Fitting an antibody to a DUF4440 protein

How does an antibody grip a surface where oily methionines and aromatic rings lie among glutamines and charged side chains? Covering nonpolar groups is favorable, but a polar group pulled out of water needs a new partner. That was the problem posed by this site on a DUF4440 domain-containing protein from Xanthomonadales.

The target was: MTTRAEILELERAFWQAMVDQQPTKAAALLPEKASMVSMYGVHHFSPAEYVAMAEQGTARVTGFSFSDEEVFFPIDDVAILTYKVRQNFEVDGKPQEMICFDSTTWAKRDGKWLAAAHTETPAQQGKPA

The starting antibody Fv was: VH: QVQLQQSGPELVRPGASVKMSCKASGYNLAVSYIHWVKQRPGQALEWIGMIFPFFETATLNQKFRGKATLNVDKSSNTAYMQLSSLTSEDSAVYYCARFIMNLDYWGQGTTLTVSS VL: DIQMTQSPASLSASVGETVTITCRASENIGNFLTWYQQKQGKSPQLLVYNANNLAEGVPSRFSGSGSGTQFSLKINSLQPEDFGGYFCQHFYGGRSTFGGGTKLEVK

Folding the sequences together gives this model.
């Protein structure tokens, strides 16, 4: 029986692989067709395309922390994870921070969980008065 | 050091097409959006569209559908914009700019003059 | 489509004065508002992002504020180099809109 904690561990493993600059480890968690939906639009890619893009990028995730995590299983082989993430990254070597609301749809195939779809929406941020 | 170097000025006749370039240096063009922006003399900036070069997926402002075509050549680290069926209303400076959360690096602009 | 209404269209001020430029969105855009400076004959330069974060190298006399539909750029103690054009921009979901611009001129 897959648990909430196990799905969260998979999500953290993907993010940690980004931090560790190991895109092949992250891609091992992807199906042959994965999607990303963000403020930039909709993208579909394979694990090989993900690795090629990650290896060419000038932006690098350097840290992350999750909060408000929720996991539910609409059916046994599908998990939907939602969370808030504080992510740290570098663009051209300069540190930046972004807070986002994220979701990942994990689907189990042949005993293996794969991240089929990910959404990321920047959180509205203004300075408190 | 990130730079976007645009092609030189163009003088063309109405009805022609023009293709202008935006060469990136100091980073890999393939993995960030390139936006294109129009500015007529003394006028506001007008967003033409953007392209994500890795997947070559372009999004255009509705006003520019059928007018502008966005392309890339990843091997030369260069983005391109073609403008077709030129009229005097197309006379402007055209900028390319890199987008990572905001338009952080801009090219120097390409001046297009369409004269009869 | 989101409309960005920037005001004033032009503004005359003296060195040392404090000025405020506003940008209004036709719907709630959170803090996804960027300000650019454009000197005569030059390409735009990033000034403020996410409504209130100064870009690298921007003097502290500049400040951005607002969220939702109402945004402001404030320039304290104007310097000679601050005269020129200012534009707001919104980008989200694969669409971008610029404000109409403000021309800041020496009085």
């Amino acid at each position: 029986m897959t648990t909430r904690a196990e799905i969260l561990e998979l999500e953290r493993a993907f993010w940690q692989a980004m931090v560790d600059q190991q895109p092949t480890k992250a891609a091992a968690l992807l199906p042959e067709k994965a999607s990303m939906v963000s403020m930039y639009g909709v993208h579909h890619f394979s694990p090989a395309e993900y690795v090629a893009m990650a290896e060419q990028g000038t932006a690098r995730v350097t840290g992350f922390s999750f909060s408000d995590e929720e996991v539910f299983f609409p059916i046994d082989d599908v998990a939907i994870l939602t969370y808030k993430v504080r992510q740290n990254f570098e663009v051209d070597g300069k540190p930046q921070e972004m807070i986002c609301f994220d979701s990942t749809t994990w689907a189990k195939r042949d005993g293996k969980w794969l991240a089929a779809a990910h959404t990321e929406t920047p959180a509205q941020q203004g300075k408190p008065a | 050091q990130v730079q976007l170097q645009q092609s030189g000025p163009e003088l063309v006749r109405p009805g022609a097409s023009v293709k202008m370039s935006c060469k990136a240096s100091g980073y890999n063009l393939a993995v960030s959006y390139i936006h294109w922006v129009k500015q007529r003399p003394g006028q506001a900036l007008e967003w033409i569209g953007m392209i994500f070069p890795f997947f070559e997926t372009a999004t255009l402002n509705q006003k520019f559908r059928g007018k502008a075509t966005l392309n890339v050549d990843k091997s030369s680290n260069t983005a391109y914009m073609q403008l077709s069926s030129l009229t005097s209303e197309d006379s402007a400076v055209y900028y390319c700019a890199r987008f990572i959360m905001n338009l952080d690096y801009w090219g120097q602009g390409t001046t297009l003059t369409v004269s009869s | 489509d989101i409309q960005m209404t920037q005001s004033p269209a032009s503004l005359s001020a003296s060195v040392g004065e404090t000025v405020t430029i506003t940008c209004r969105a036709s719907e709630n855009i959170g803090n996804f508002l960027t300000w650019y400076q454009q000197k005569q004959g030059k390409s735009p330069q990033l000034l403020v992002y996410n409504a209130n974060n100064l870009a690298e190298g921007v003097p502290s006399r500049f400040s951005g504020s607002g969220s939702g539909t109402q945004f402001s750029l404030k320039i304290n103690s104007l310097q000679p180099e601050d005269f020129g054009g200012y534009f707001c921009q919104h980008f989200y979901g694969g669409r971008s809109t610029f404000g109409g611009g403000t021309k800041l001129e020496v009085k």

Nothing was measured; the structures and all changes in binding were a model's predictions. Each trial was compared with the reference, the best design up to that point. Numbering runs sequentially along each chain, following no antibody scheme, and residues without a heavy-chain or light-chain label belong to the target.

1. The opening mutation was light-chain N52->W in CDR-L2. The asparagine's contacts were unknown, since the starting design could not be placed reliably. The variant was a better predicted binder and became the reference. Its tryptophan lay against Q125, G126 and K127, suggesting that the broad ring gave this loop a surface to rest on.

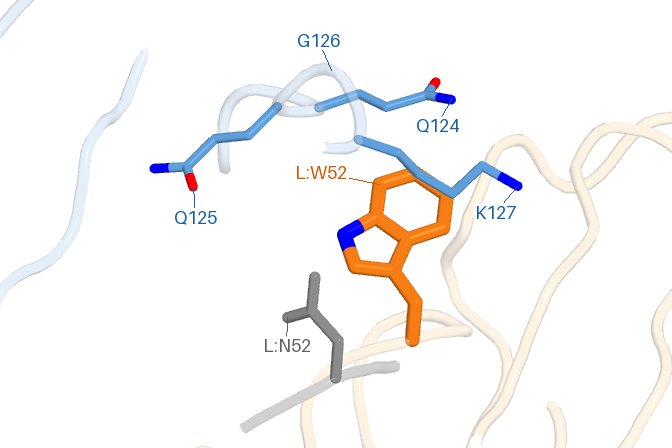
Light-chain N52->W beside Q124 to K127, with the old side chain gray, the new one orange and target residues blue. These views use one predicted model apiece and draw its polar contacts as dashes; some don't hold up in repeat predictions, and the text doesn't count them.

2. Heavy-chain Y33->R replaced a CDR-H1 tyrosine that hydrogen-bonded to H43. The calculation strongly disfavored it. No dependable pose emerged, perhaps because a flexible cation could not reproduce the rigid ring and its well-placed hydroxyl.

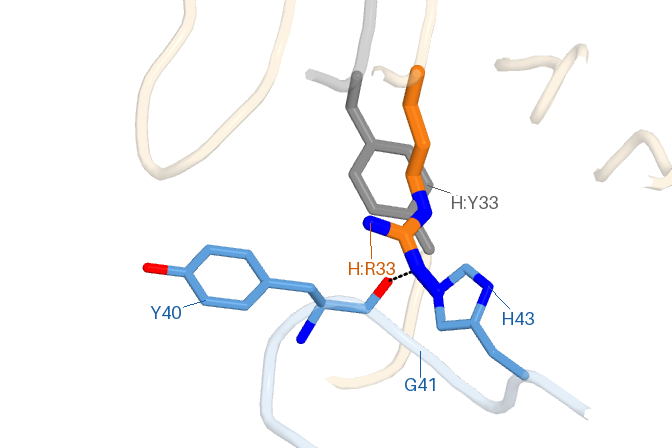
Heavy-chain Y33->R near Y40, G41 and H43.

3. Heavy-chain Y33->D, T57->S and R98->T came with light-chain Y92->N. The old residues had, respectively, bonded to H43, made no lasting contact, formed a salt bridge with D92 and leaned on M39. Predicted binding was far weaker, and the pose was unresolved. Any of the lost interactions could have been responsible.

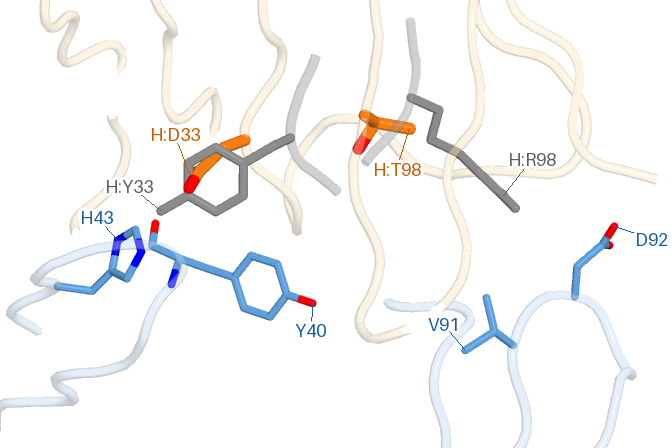
Heavy-chain Y33->D and R98->T with Y40, H43, V91 and D92.

4. Light-chain Y92->K changed only the CDR-L3 tyrosine resting on M39. The calculation was essentially indifferent, so the reference stayed. Lysine merely grazed M39, while heavy-chain F55 gained contact with H43. The tyrosine ring appeared dispensable.

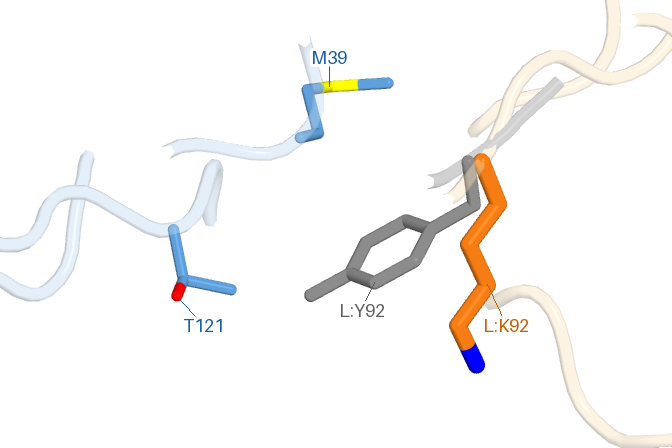
Light-chain Y92->K beside M39 and T121.

5. Heavy-chain V31->L and R98->K altered residues touching Q56 and G57 and pairing with D92. Light-chain N31->Y and F91->V altered one brushing Q124 and Q125 and another covering M39 and Y40. This was a much poorer predicted binder, with no settled placement. Keeping the positive charge was not enough, though no single culprit could be identified.

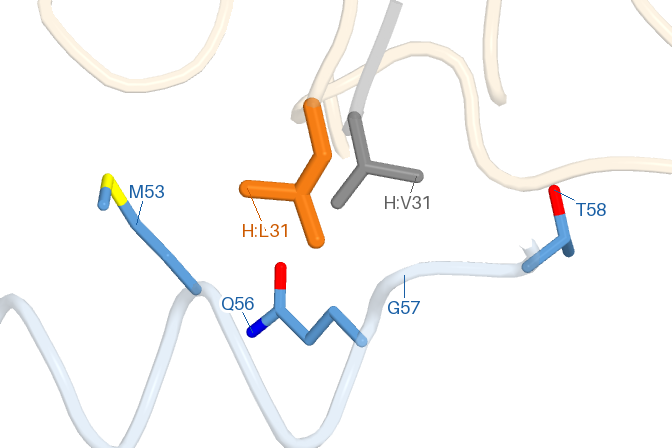
Heavy-chain V31->L near M53, Q56, G57 and T58.

6. Light-chain Y92->I returned to the tyrosine against M39. The variant was predicted to bind more weakly and lacked a reliable pose. Since lysine had been tolerated, the trouble was probably shape: isoleucine branches next to the backbone, which can constrain a loop.

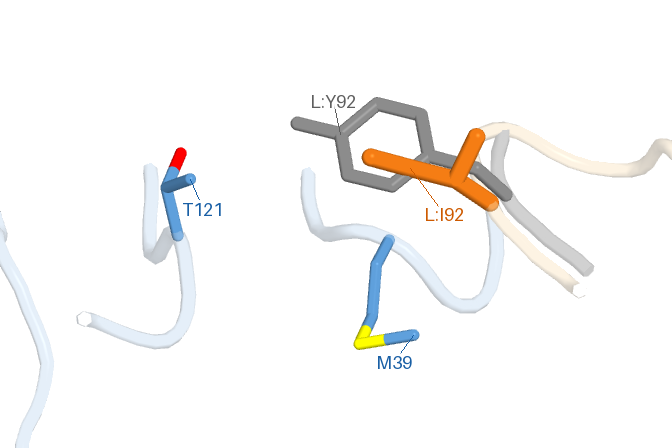
Light-chain Y92->I beside M39 and T121.

7. Light-chain N31->G removed a CDR-L1 side chain that skimmed Q124 and Q125. Predicted binding hardly moved, and the mutation was not kept. Glycine made no persistent contact, while light-chain E56 met K94. The asparagine apparently contributed little at this stage.

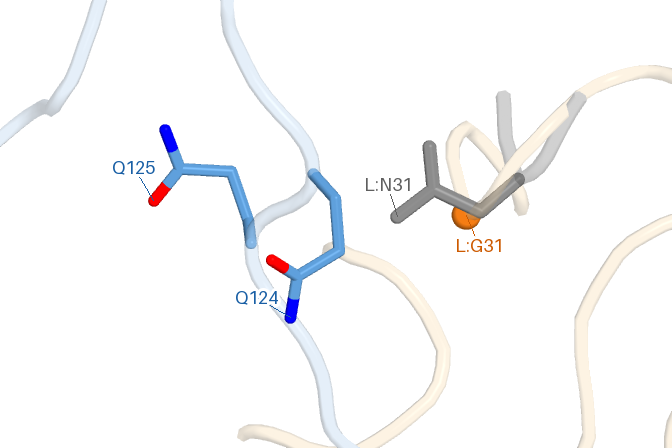
Light-chain N31->G beside Q124 and Q125.

8. Heavy-chain M101->I and L103->E changed CDR-H3, where the methionine touched F89 and the leucine had no regular partner. Light-chain W52->N took the ring off Q125 to K127. The set was heavily disfavored by the calculation and could not be positioned with confidence. Undoing the first trial was a plausible cause, though the other mutations may have contributed.

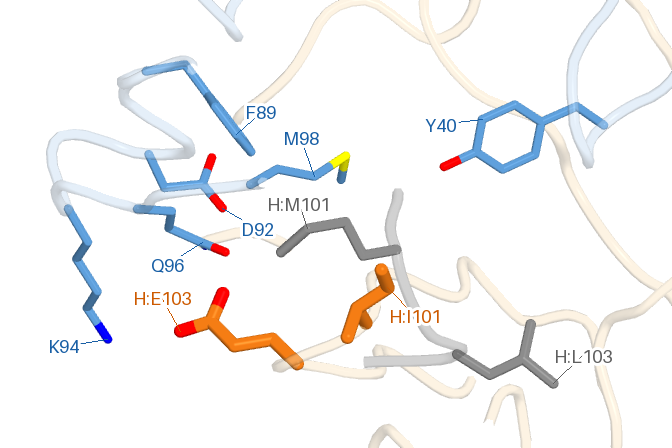
Heavy-chain M101->I and L103->E with F89, D92, K94 and Q96.

9. Heavy-chain F55->V shortened a CDR-H2 residue lying against F45, E49 and M53. The result was a poorer predicted binder with an uncertain pose. Valine probably lacked the reach to span this patch.

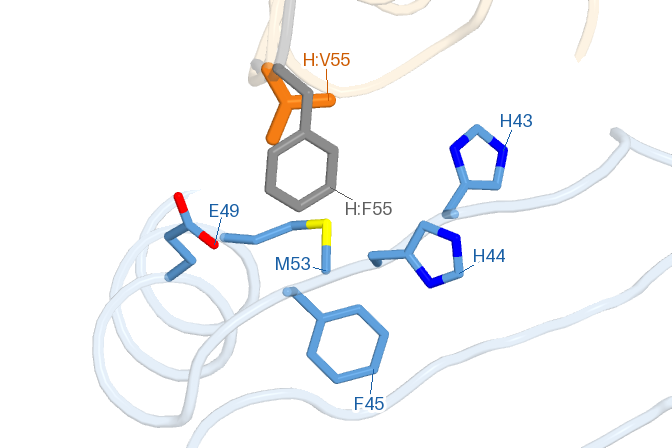
Heavy-chain F55->V near H43, F45, E49 and M53.

10. Heavy-chain M101->L exchanged the methionine on F89. This design was predicted to bind more tightly and became the reference. Leucine kept F89 and added Q96, perhaps because a compact, less flexible hydrophobe fitted better against these strands.

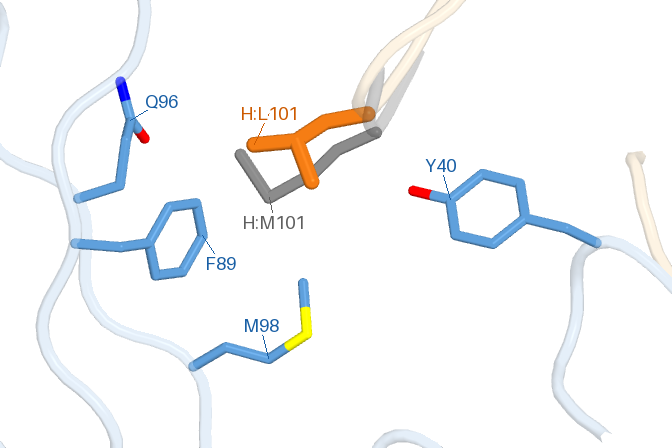
Heavy-chain M101->L with Y40, F89, Q96 and M98.

11. Heavy-chain F55->Q and F99->M replaced one ring contacting H43, E49 and M53 and another contacting Y40, while light-chain E56->W replaced K94's salt-bridge partner. Predicted binding was about level, and none was retained. Glutamine hydrogen-bonded to the H44 backbone, methionine stayed on Y40, and tryptophan lay against K94. New interactions may have offset those surrendered.

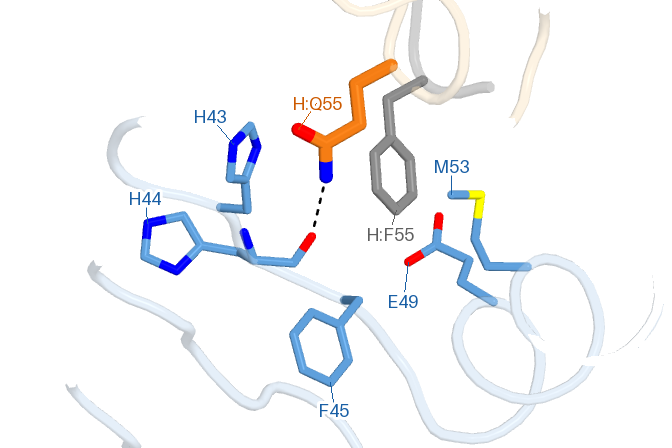
Heavy-chain F55->Q near H43, H44, E49 and M53.

12. Heavy-chain V31->G removed the side chain on Q56 and G57, and light-chain Y49->K changed a framework residue without stable target contact. The calculation favored the pair, and both were carried forward. Glycine's backbone hydrogen-bonded to T58, which heavy-chain V31 had not done, and heavy-chain I100 also reached T58. The lysine found no partner. A closer backbone approach was a reasonable explanation, but neither mutation was tested alone.

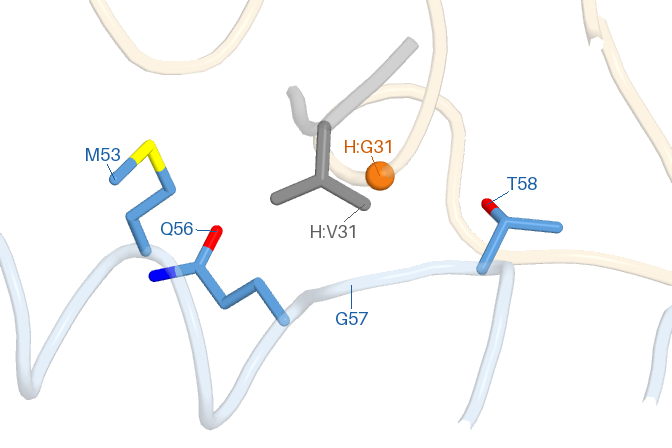
Heavy-chain V31->G near M53, Q56, G57 and T58.

13. Light-chain F32->L replaced the CDR-L1 ring against P122. A better predicted binder resulted and took over as the reference. Leucine still touched P122, light-chain Y92 gained T121, and heavy-chain F99 lost M39. These shifts did not clearly explain the gain.

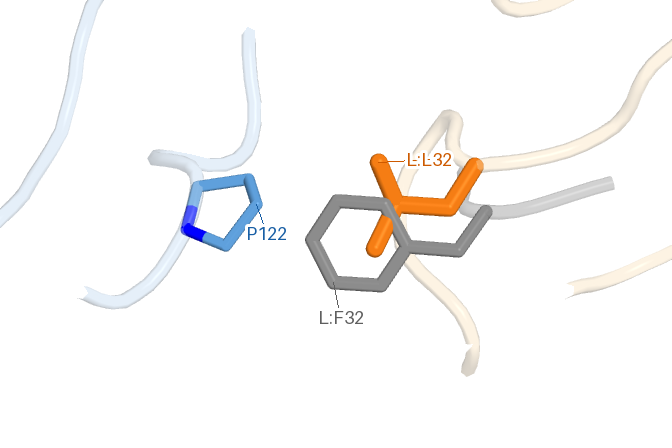
Light-chain F32->L beside P122.

14. Heavy-chain S32->L joined light-chain G30->L and G94->A. The first two positions had only brushed T58 and Q124, respectively; the third shared a backbone hydrogen bond with M39. Predicted binding tightened, and all three entered the reference. The leucines settled on T58 and A123, and alanine preserved the backbone bond. Heavy-chain N28 and light-chain N31 gained hydrogen bonds to Q56 and the Q125 backbone, while heavy-chain G31 lost its bonds to T58. Added nonpolar contact may have helped outweigh that loss.

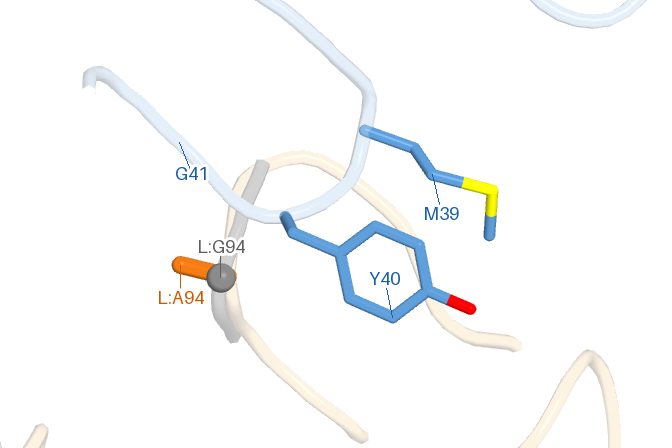
Light-chain G94->A beside M39, Y40 and G41.

15. Heavy-chain R98->Y replaced D92's salt-bridge partner, alongside light-chain L32->Q and Y92->N. The leucine had touched P122 and Q125, the tyrosine M39 and P122. The variant was predicted to bind far more weakly, and its placement was unclear. Losing both the charge pair and nonpolar cover for the proline may have been too costly.

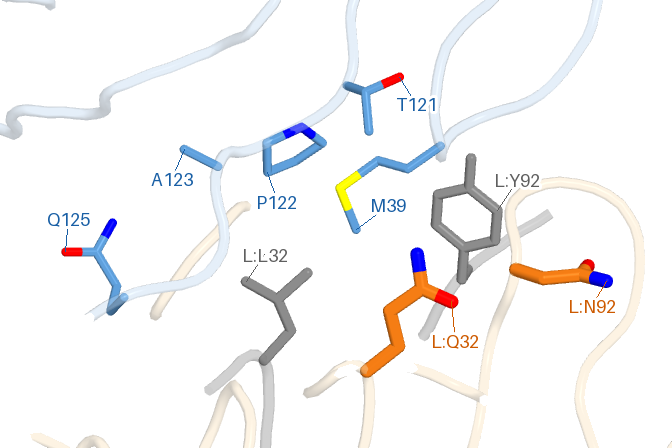
Light-chain Y92->N and L32->Q with M39, P122 and Q125.

16. Heavy-chain Y33->F removed the hydroxyl from a residue touching Y40 and bonding to H43. Light-chain N31->S, W52->D and F91->L changed two residues along Q124 to K127 and the ring on M39 and Y40. The calculation disfavored this by a wide margin, yielding no trustworthy pose. Lost hydrogen bonds and lost aromatic surface were both possible causes.

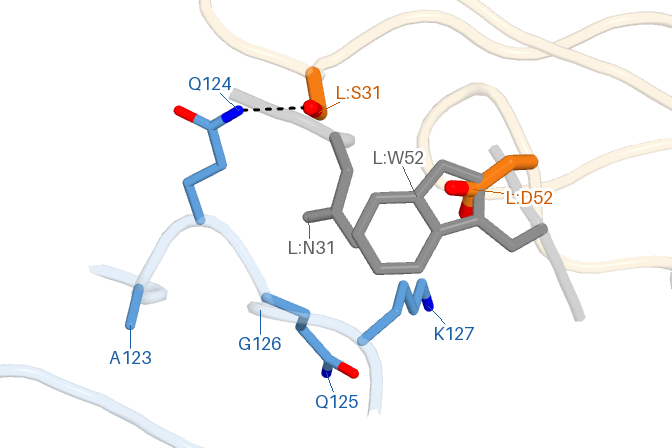
Light-chain W52->D and N31->S along A123 to K127.

17. Heavy-chain F99->W and I100->V changed the ring on Y40 and the side chain on F89 and V91. Light-chain Y92->E and G93->N changed the tyrosine on M39 and P122 and a glycine bonded to the M39 backbone. The combination was favored by the calculation and kept. Tryptophan both contacted and hydrogen-bonded to Y40, valine met V91 and Q96, and both new light-chain residues only grazed M39. Y40 also gained light-chain A94 as a neighbor but lost its bond to the heavy-chain L101 backbone. A better fit around Y40 was a plausible reason, though no mutation was isolated.

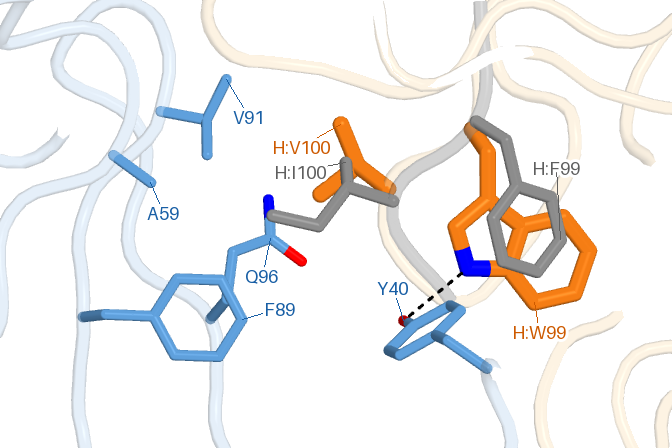
Heavy-chain I100->V and F99->W with Y40, F89, V91 and Q96.

That last design was the best overall, and a far better predicted binder than the start. It carried heavy-chain V31->G, S32->L, F99->W, I100->V and M101->L, with light-chain G30->L, F32->L, Y49->K, N52->W, Y92->E, G93->N and G94->A.

Its sequence was: VH: QVQLQQSGPELVRPGASVKMSCKASGYNLAGLYIHWVKQRPGQALEWIGMIFPFFETATLNQKFRGKATLNVDKSSNTAYMQLSSLTSEDSAVYYCARWVLNLDYWGQGTTLTVSS VL: DIQMTQSPASLSASVGETVTITCRASENILNLLTWYQQKQGKSPQLLVKNAWNLAEGVPSRFSGSGSGTQFSLKINSLQPEDFGGYFCQHFENARSTFGGGTKLEVK

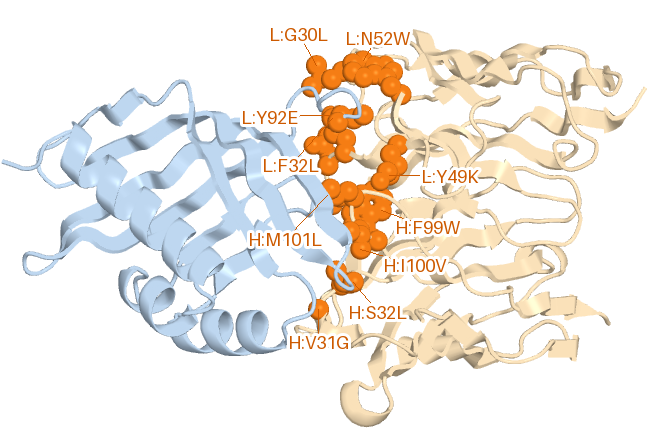
The final complex, with the target pale blue, the binder pale orange and side chains that differ from the start as orange spheres.

So what did this target want? The clearest predicted preferences, each isolated by a single mutation, were light-chain W52 against G126 and K127, light-chain L32 on P122, and heavy-chain L101 on F89. The confidently modelled final interface also gathered aromatics around Y40, namely heavy-chain Y33 and W99 and light-chain F91, while heavy-chain F52, F54 and F55 covered the helix around M53. Polar groups had partners: heavy-chain Y33 for H43, heavy-chain R98 for D92, and light-chain E56 for K94.

The predictions argued against arginine at heavy-chain 33, valine at heavy-chain 55 and isoleucine at light-chain 92, a position that accepted long, charged side chains. Every design lacking heavy-chain R98 was also strongly disfavored, although always with other mutations present. Overall, the calculation favored well-fitted rings and leucines on the nonpolar patches, with the neighboring polar pairs preserved.